The target is a bacterial protein containing a Thoeris anti-defense 2-like domain.

Its sequence is: MKEYIGVKLIKAEPMNLIDAEEKLQKKIKPGNEPGYLVVYQDGYMSWSPKEQFKEAYRETDGMTFGFAIEAAKQGFKIARAGWNGKGMFVVLMDALKLPAHSSQEPGAKVNDRTAKYIGEDTPLESQPYFAMWTAQGKWQPGWLASQADMLAEDWRIVS

The starting binder, a helical miniprotein of 64 residues, is: SEEEEEETEEQRQQREEMVKELVEMADEAEESGSEEDEQQFIMMLILAIQLFGKRRVLDDLRAQ

Backbone model:
Amino acid sequence: MKEYIGVKLIKAEPMNLIDAEEKLQKKIKPGNEPGYLVVYQDGYMSWSPKEQFKEAYRETDGMTFGFAIEAAKQGFKIARAGWNGKGMFVVLMDALKLPAHSSQEPGAKVNDRTAKYIGEDTPLESQPYFAMWTAQGKWQPGWLASQADMLAEDWRIVS
Amino acid sequence: SEEEEEETEEQRQQREEMVKELVEMADEAEESGSEEDEQQFIMMLILAIQLFGKRRVLDDLRAQ
Repeated sequence: MKEYIGVKLIKAEPMNLIDAEEKLQKKIKPGNEPGYLVVYQDGYMSWSPKEQFKEAYRETDGMTFGFAIEAAKQGFKIARAGWNGKGMFVVLMDALKLPAHSSQEPGAKVNDRTAKYIGEDTPLESQPYFAMWTAQGKWQPGWLASQADMLAEDWRIVS
Repeated sequence: SEEEEEETEEQRQQREEMVKELVEMADEAEESGSEEDEQQFIMMLILAIQLFGKRRVLDDLRAQ
């Protein structure tokens, strides 16, 4: 049997078993106990007992670095609660491929003015990368996580 | 997506500031001849295009 590890982004609210059975319109098990109604990204709903839920999920304002990176891959802005900079955040930018001005391919390419800066044969290309909105209110491409950032557990999703 | 036609005043100000920085970086790279300075300019340019749209950024650079 192969081992797997997973990361899911969900919404949830505290809800005891009986109330969840009424909302989901199904019988889950006898009795009543505390737990959470869980709503997955595709809209599927389930119920989880309290201790199982707390073992599997964390609020998005106290994540580990790994959870933060997965959130960034989904297009969320991420930040450390411990950053004293106001409004700082990191995003994951997609790869870019824009053909050089000299390209004979149909479609958009580097224009003549930009080619003056970078050359007629220079395309604009990148792999995915992280960029930061800094405390000075400027963008910085190429954010590099520190050891403290990678080991932190105060990562959060910001709006 | 196809909704980049509308730009807020805050976004416009950010784009204008970033274009000014791009011009300064281009001038520095030309003066130094440094491959590192050129790469920094290129990365900032790529970011600006992805954030604000190719047409807007390139038009602003042409006006400089």

The site on the target combines strands bearing M93, L96, L124, Y129, W139 and P141, a helix bearing R113, T114 and Y117, and nearby loops. The binder lays its second helix across this surface, with the first and third helices adding contacts. All complexes here are modeled, and the binding outcomes are predictions drawn from them. Each design adds one mutation to the working design, the best one so far.

The first design makes M43Q in the binder's second helix, where methionine rests against target Y129 and P141. Introducing it is predicted to lower binding. No reliable bound arrangement emerges, and a polar amide is probably a poor partner for those two rings.

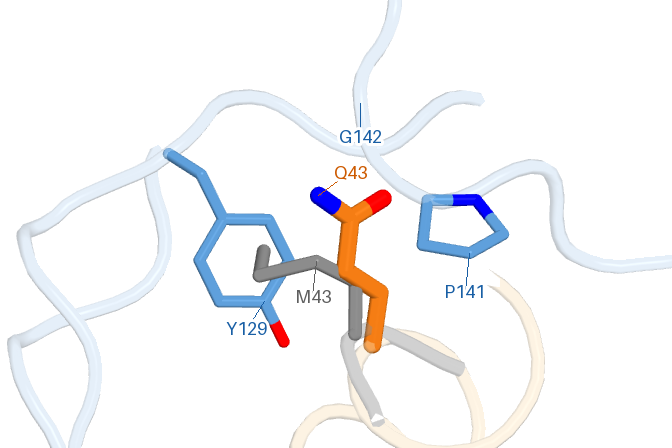
M43Q, with the old side chain in gray, the new one in orange, and target Y129, P141 and G142 in blue. These views use one predicted model apiece and draw its polar contacts as dashes; a bond that most other predictions lack is treated as absent in the text.

R62Y replaces a third-helix arginine that forms a salt bridge with target D112 and leans on R113. If the binder takes on this mutation, its predicted engagement is preserved. Tyrosine only grazes target N111 and D112, while binder Q64 gains a backbone hydrogen bond to target R113. The salt bridge may be dispensable, or its loss offset. With no clear gain, R62 stays.

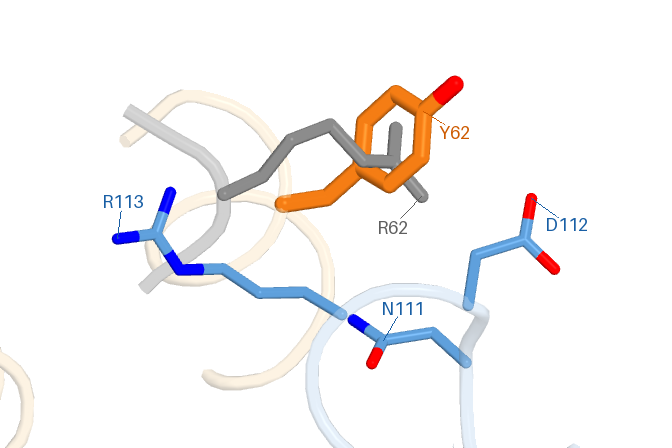
R62Y beside target N111, D112 and R113.

Binder L61, next door, makes a backbone hydrogen bond to target R113. Introduce L61F and what you get is a steep decline in predicted binding, with no dependable placement on the target. A backbone bond does not require leucine, so that contact alone cannot explain the loss.

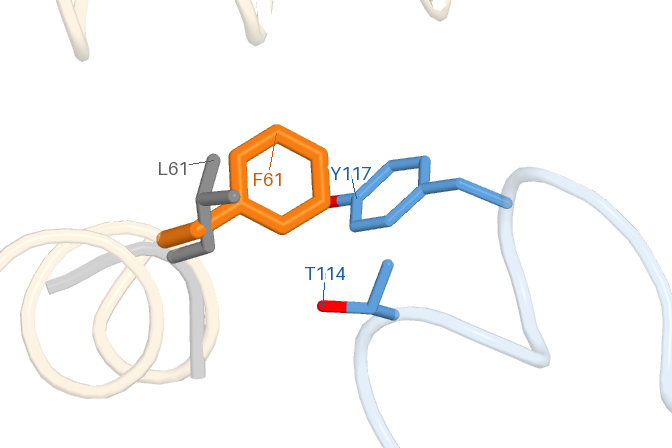
L61F laid onto the earlier pose, with target T114 and Y117.

What is modeled next is A26G, which removes a first-helix methyl group touching target Y117, and it appears to impair binding. The binder's position becomes uncertain. Glycine may both give up the contact and loosen the helix.

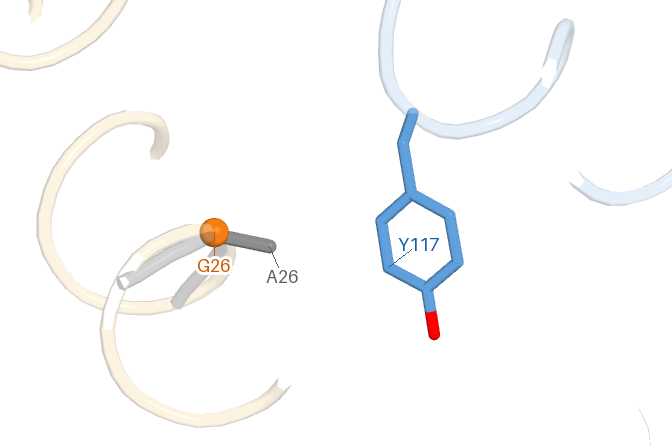
A26G laid onto the earlier pose, with target Y117.

In the third helix, binder K54 lies against target L98. K54P leaves the protein a stronger predicted binder. Proline meets target A108, and the first helix's contacts shift: binder D27 and E30 form salt bridges with target R113 and K116 respectively, and binder A29 replaces A26 against target Y117. Binder F41 loses target I118, and binder M43 loses target Y129. Proline restricts the backbone, which may settle the helices into a better fit. K54P joins the working design.

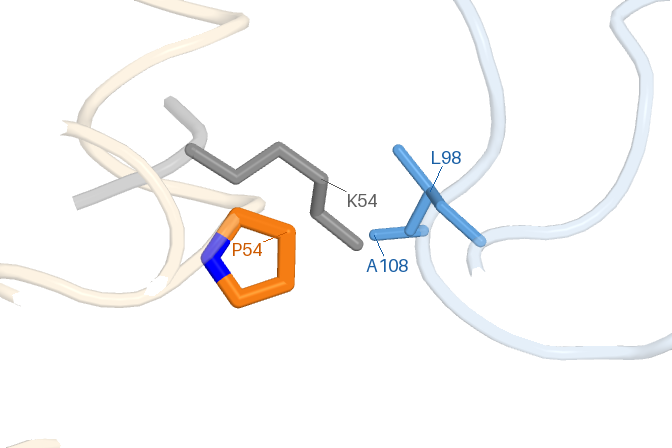
K54P beside target L98 and A108.

Binder A26 now sits against target R113. Introducing A26Q is predicted to lower binding sharply, and the complex has no well-defined arrangement. Since glycine also fared poorly, this position seems to suit a small, helix-favoring side chain.

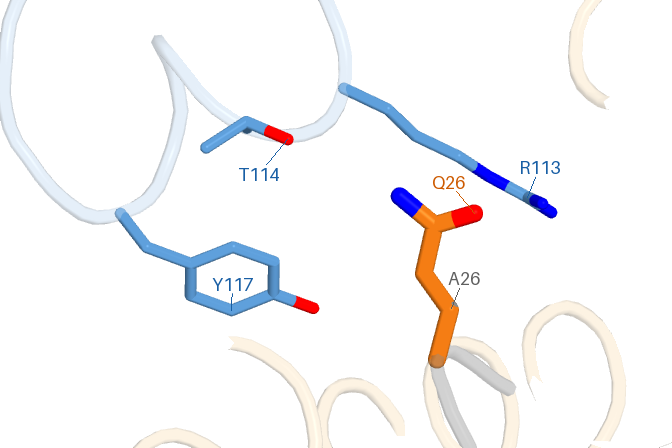
A26Q laid onto the earlier pose, with target R113, T114 and Y117.

I46, in the binder's second helix, nestles among target L96, L124, S126 and Y129. If the binder takes on I46Q, its engagement is expected to be impaired. Glutamine keeps only the leucine contacts, and binder A29 leaves target Y117. A polar side chain probably fills this largely nonpolar hollow less well.

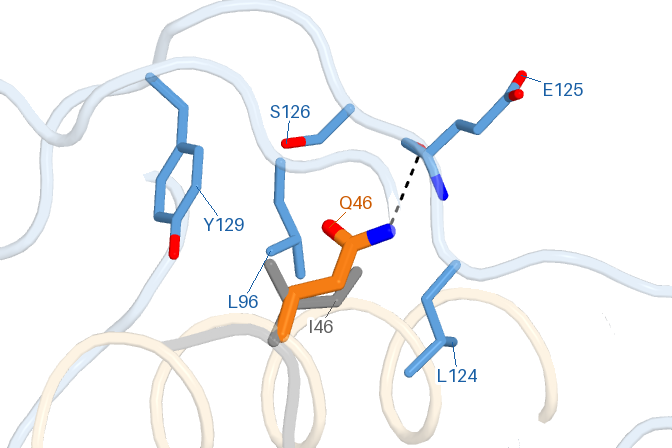
I46Q among target L96, L124, E125, S126 and Y129.

Introduce I46W into the same hollow and what you get is a large decline in predicted binding. The binder finds no convincing seat. Tryptophan is probably too bulky, so the two variants suggest that both shape and hydrophobicity matter here.

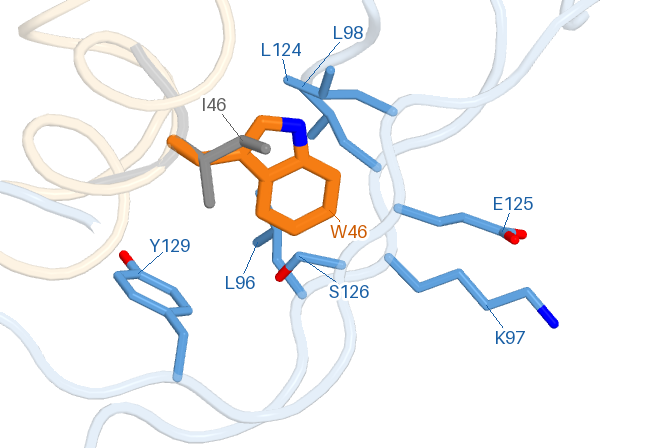
I46W laid onto the earlier pose, with target residues including L96, L124, S126 and Y129.

Binder L47 contacts target M93, Y129, A131, W139 and P141, with a backbone hydrogen bond to Y129. The mutation modeled here is L47R, and it appears to impair binding severely. No trustworthy complex results, plausibly because burying a charge among these nonpolar groups is costly.

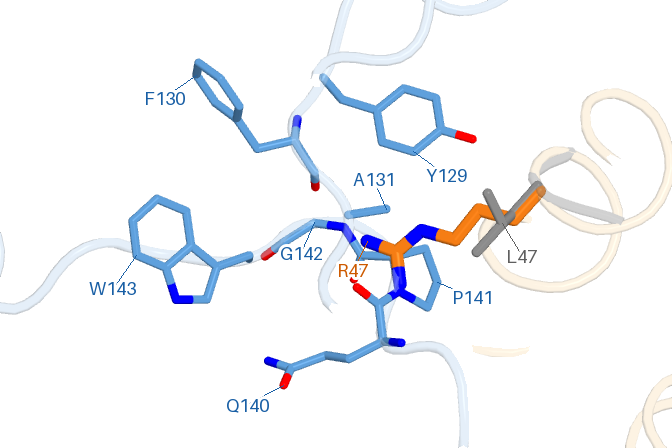
L47R laid onto the earlier pose, with target residues including Y129, A131 and P141.

E21K reverses the charge of a first-helix glutamate that just brushes target K138. It leaves the protein a weaker predicted binder. The new lysine makes no lasting contact, although binder L58 and L61 gain backbone hydrogen bonds to target N111 and R113 respectively. Repulsion from K138 is a possible cause, but the contacts do not settle it.

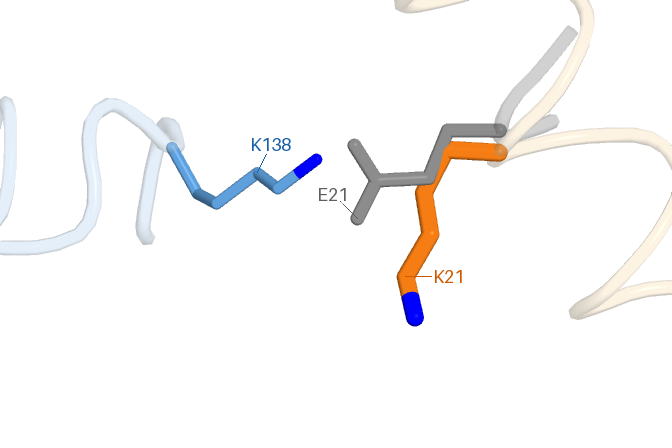
E21K near target K138.

E30Y removes the binder glutamate paired with target K116. Introducing it is predicted to lower binding greatly, leaving the docking uncertain. Tyrosine cannot form that salt bridge, which may help hold the first helix in place.

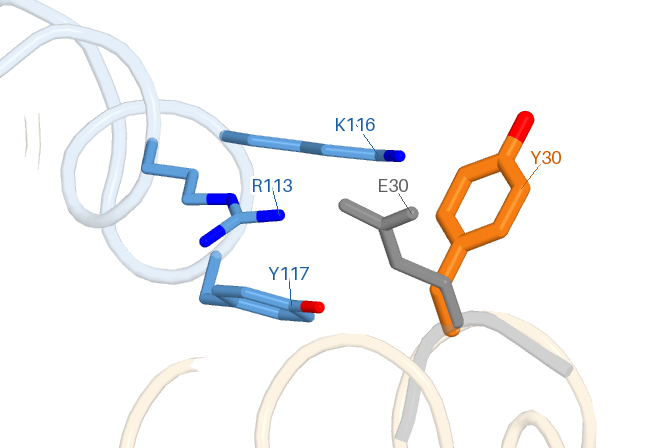
E30Y laid onto the earlier pose, with target R113, K116 and Y117.

Binder L51 presses on target W139 from the second helix. If the binder takes on L51F, its engagement is expected to be badly impaired. No clear binding mode emerges. Phenylalanine is also hydrophobic, but its rigid ring may not fit where leucine does.

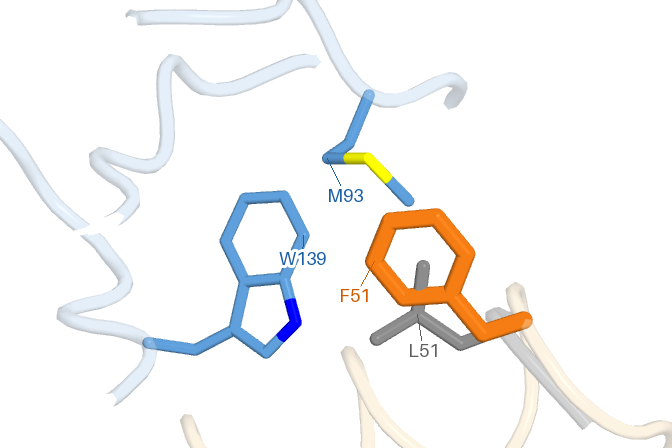
L51F beside target M93 and W139.

In the working design, binder M43 rests on target P141. Introduce M43Y and the result is a decline in predicted binding. Tyrosine still touches P141, so no lost contact explains it. Taken with M43Q, this suggests a preference for a flexible, nonpolar side chain.

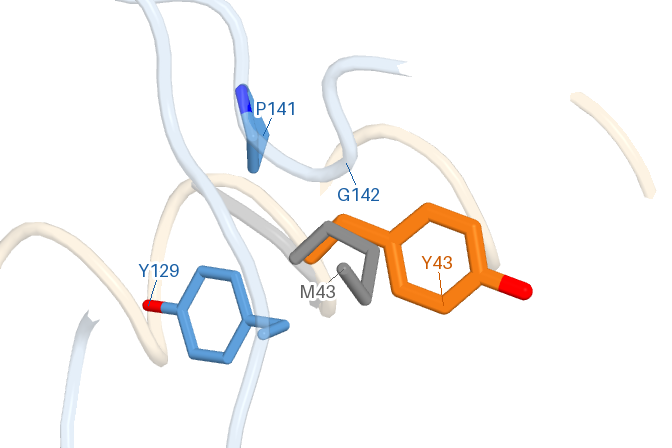
M43Y beside target Y129, P141 and G142.

Binder Q50 lies against target M93 and L96 and hydrogen bonds to Y129 and the backbone of D94. What is modeled in this case is Q50R, and it appears to impair binding heavily. The binder cannot be placed with confidence. Glutamine's amide both donates and accepts hydrogen bonds, a pattern the longer, charged arginine probably cannot reproduce.

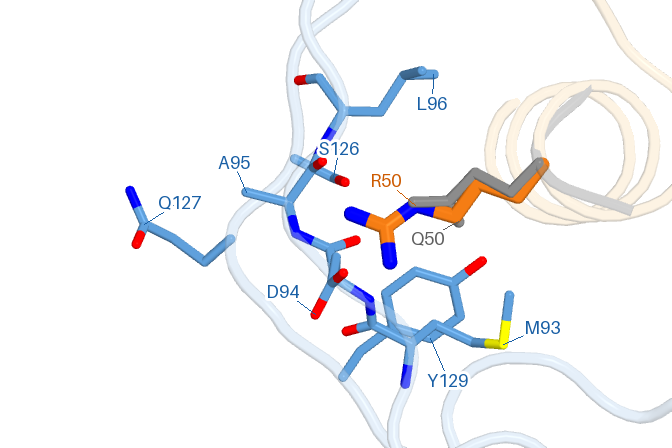
Q50R laid onto the earlier pose, with target residues including M93, D94, L96 and Y129.

D59N neutralizes a third-helix aspartate that has no persistent target contact. It leaves the protein about as good a predicted binder as before. Asparagine also stays clear of the target, which likely explains the indifference, and the working design keeps D59.

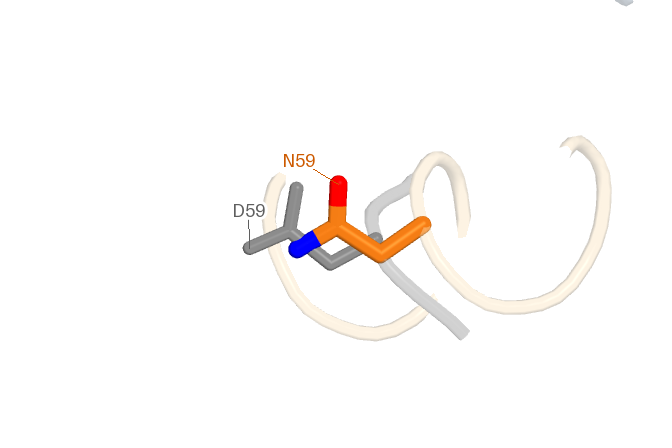
D59N, with no target residue close enough to draw.

F41Y adds a hydroxyl to a second-helix ring that leans on target Y117. Introducing it is predicted to raise binding greatly. Tyrosine keeps that contact while touching and hydrogen bonding to target T114. Binder E30 switches its salt bridge from target K116 to R113, and binder A29 leaves target Y117. The hydroxyl probably anchors the ring to the target helix without sacrificing aromatic packing. F41Y joins K54P in the working design.

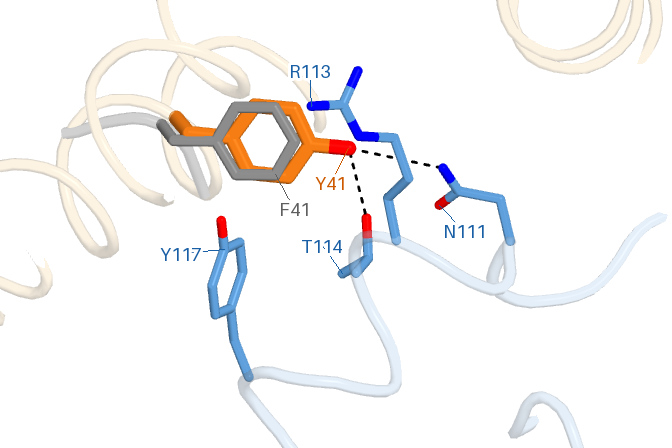
F41Y beside target N111, R113, T114 and Y117.

Binder I49 sits against target L96. If the binder takes on I49A, its predicted engagement is impaired. Alanine scarcely reaches L96, and binder L45 loses target L124. Binder L47 gains packing with target Y129, and binder L58 with target L98 and A108, but these apparently cannot replace the missing nonpolar bulk.

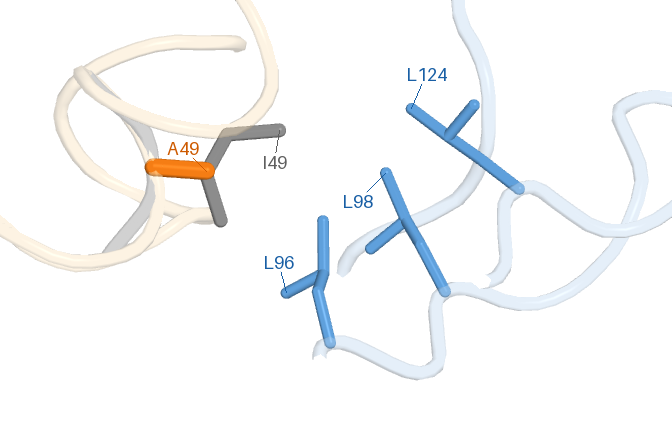
I49A beside target L96, L98 and L124.

Binder E30 now pairs with target R113. Introduce E30W and what you get is a decline in predicted binding. The salt bridge goes, although binder W30 and A26 make backbone hydrogen bonds to target Y117 and binder L47 gains packing with target Y129. Both aromatics tried here lose ground, suggesting that the negative charge matters.

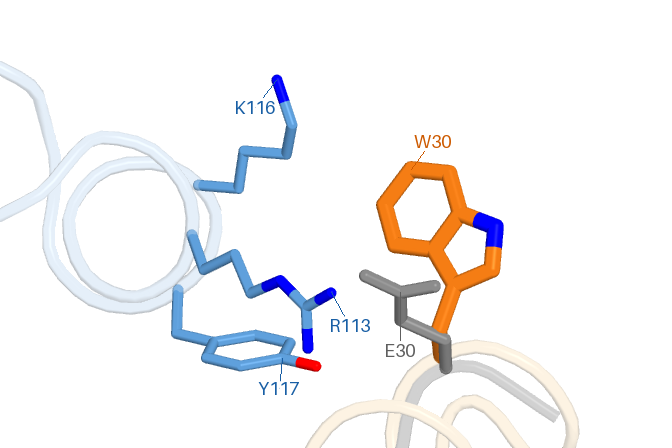
E30W beside target R113, K116 and Y117.

What is modeled next is E38A, which shortens a second-helix glutamate lying against target Y117, and it appears to enhance binding. Alanine still touches Y117, while binder Y41 no longer does. A methyl group may suit the aromatic ring better than a carboxylate, and alanine favors helices, though the contacts offer no firm explanation. E38A is kept.

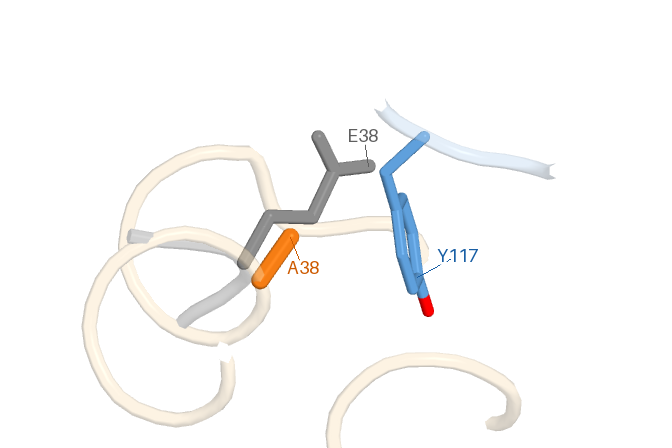
E38A beside target Y117.

The best design overall carries E38A, F41Y and K54P, and is predicted to bind far better than the start. Its interface is modeled with confidence, and binder Y41 hydrogen bonds to both N111 and T114 of the target.

Its sequence is: SEEEEEETEEQRQQREEMVKELVEMADEAEESGSEEDAQQYIMMLILAIQLFGPRRVLDDLRAQ

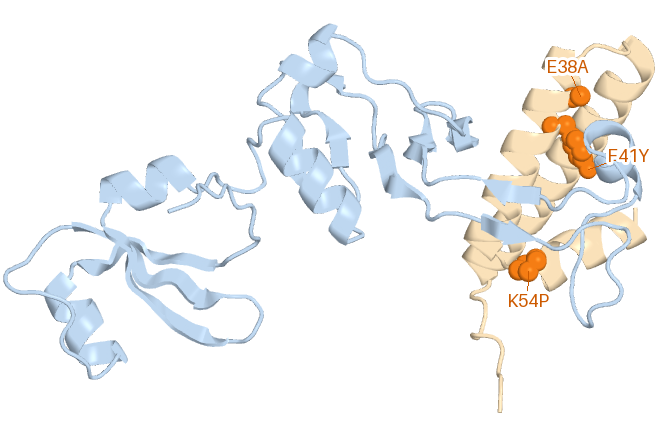
The final complex, with the target in pale blue, the binder in pale orange, and the side chains changed by E38A, F41Y and K54P as orange spheres.

Against this target, the predictions favor a second helix that covers the strands with well-fitted nonpolar side chains: binder M43, I46, L47, I49 and L51. Among them, binder Q50 supplies a neutral amide for target D94 and Y129. Facing the target helix, they favor a hydrogen-bonding tyrosine at binder position 41, alanines at 26 and 38, and an acid at 30, which joins binder D27 in pairing with target R113. Proline suits position 54, beside target A108, while positions 59 and 62 each tolerate the one change tried.

The predictions argue against polar or charged replacements in the nonpolar core, aromatic rings at binder positions 30, 43, 46, 51 and 61, trimming I49 to alanine, glycine or glutamine at 26, and positive charge at 21 or 50.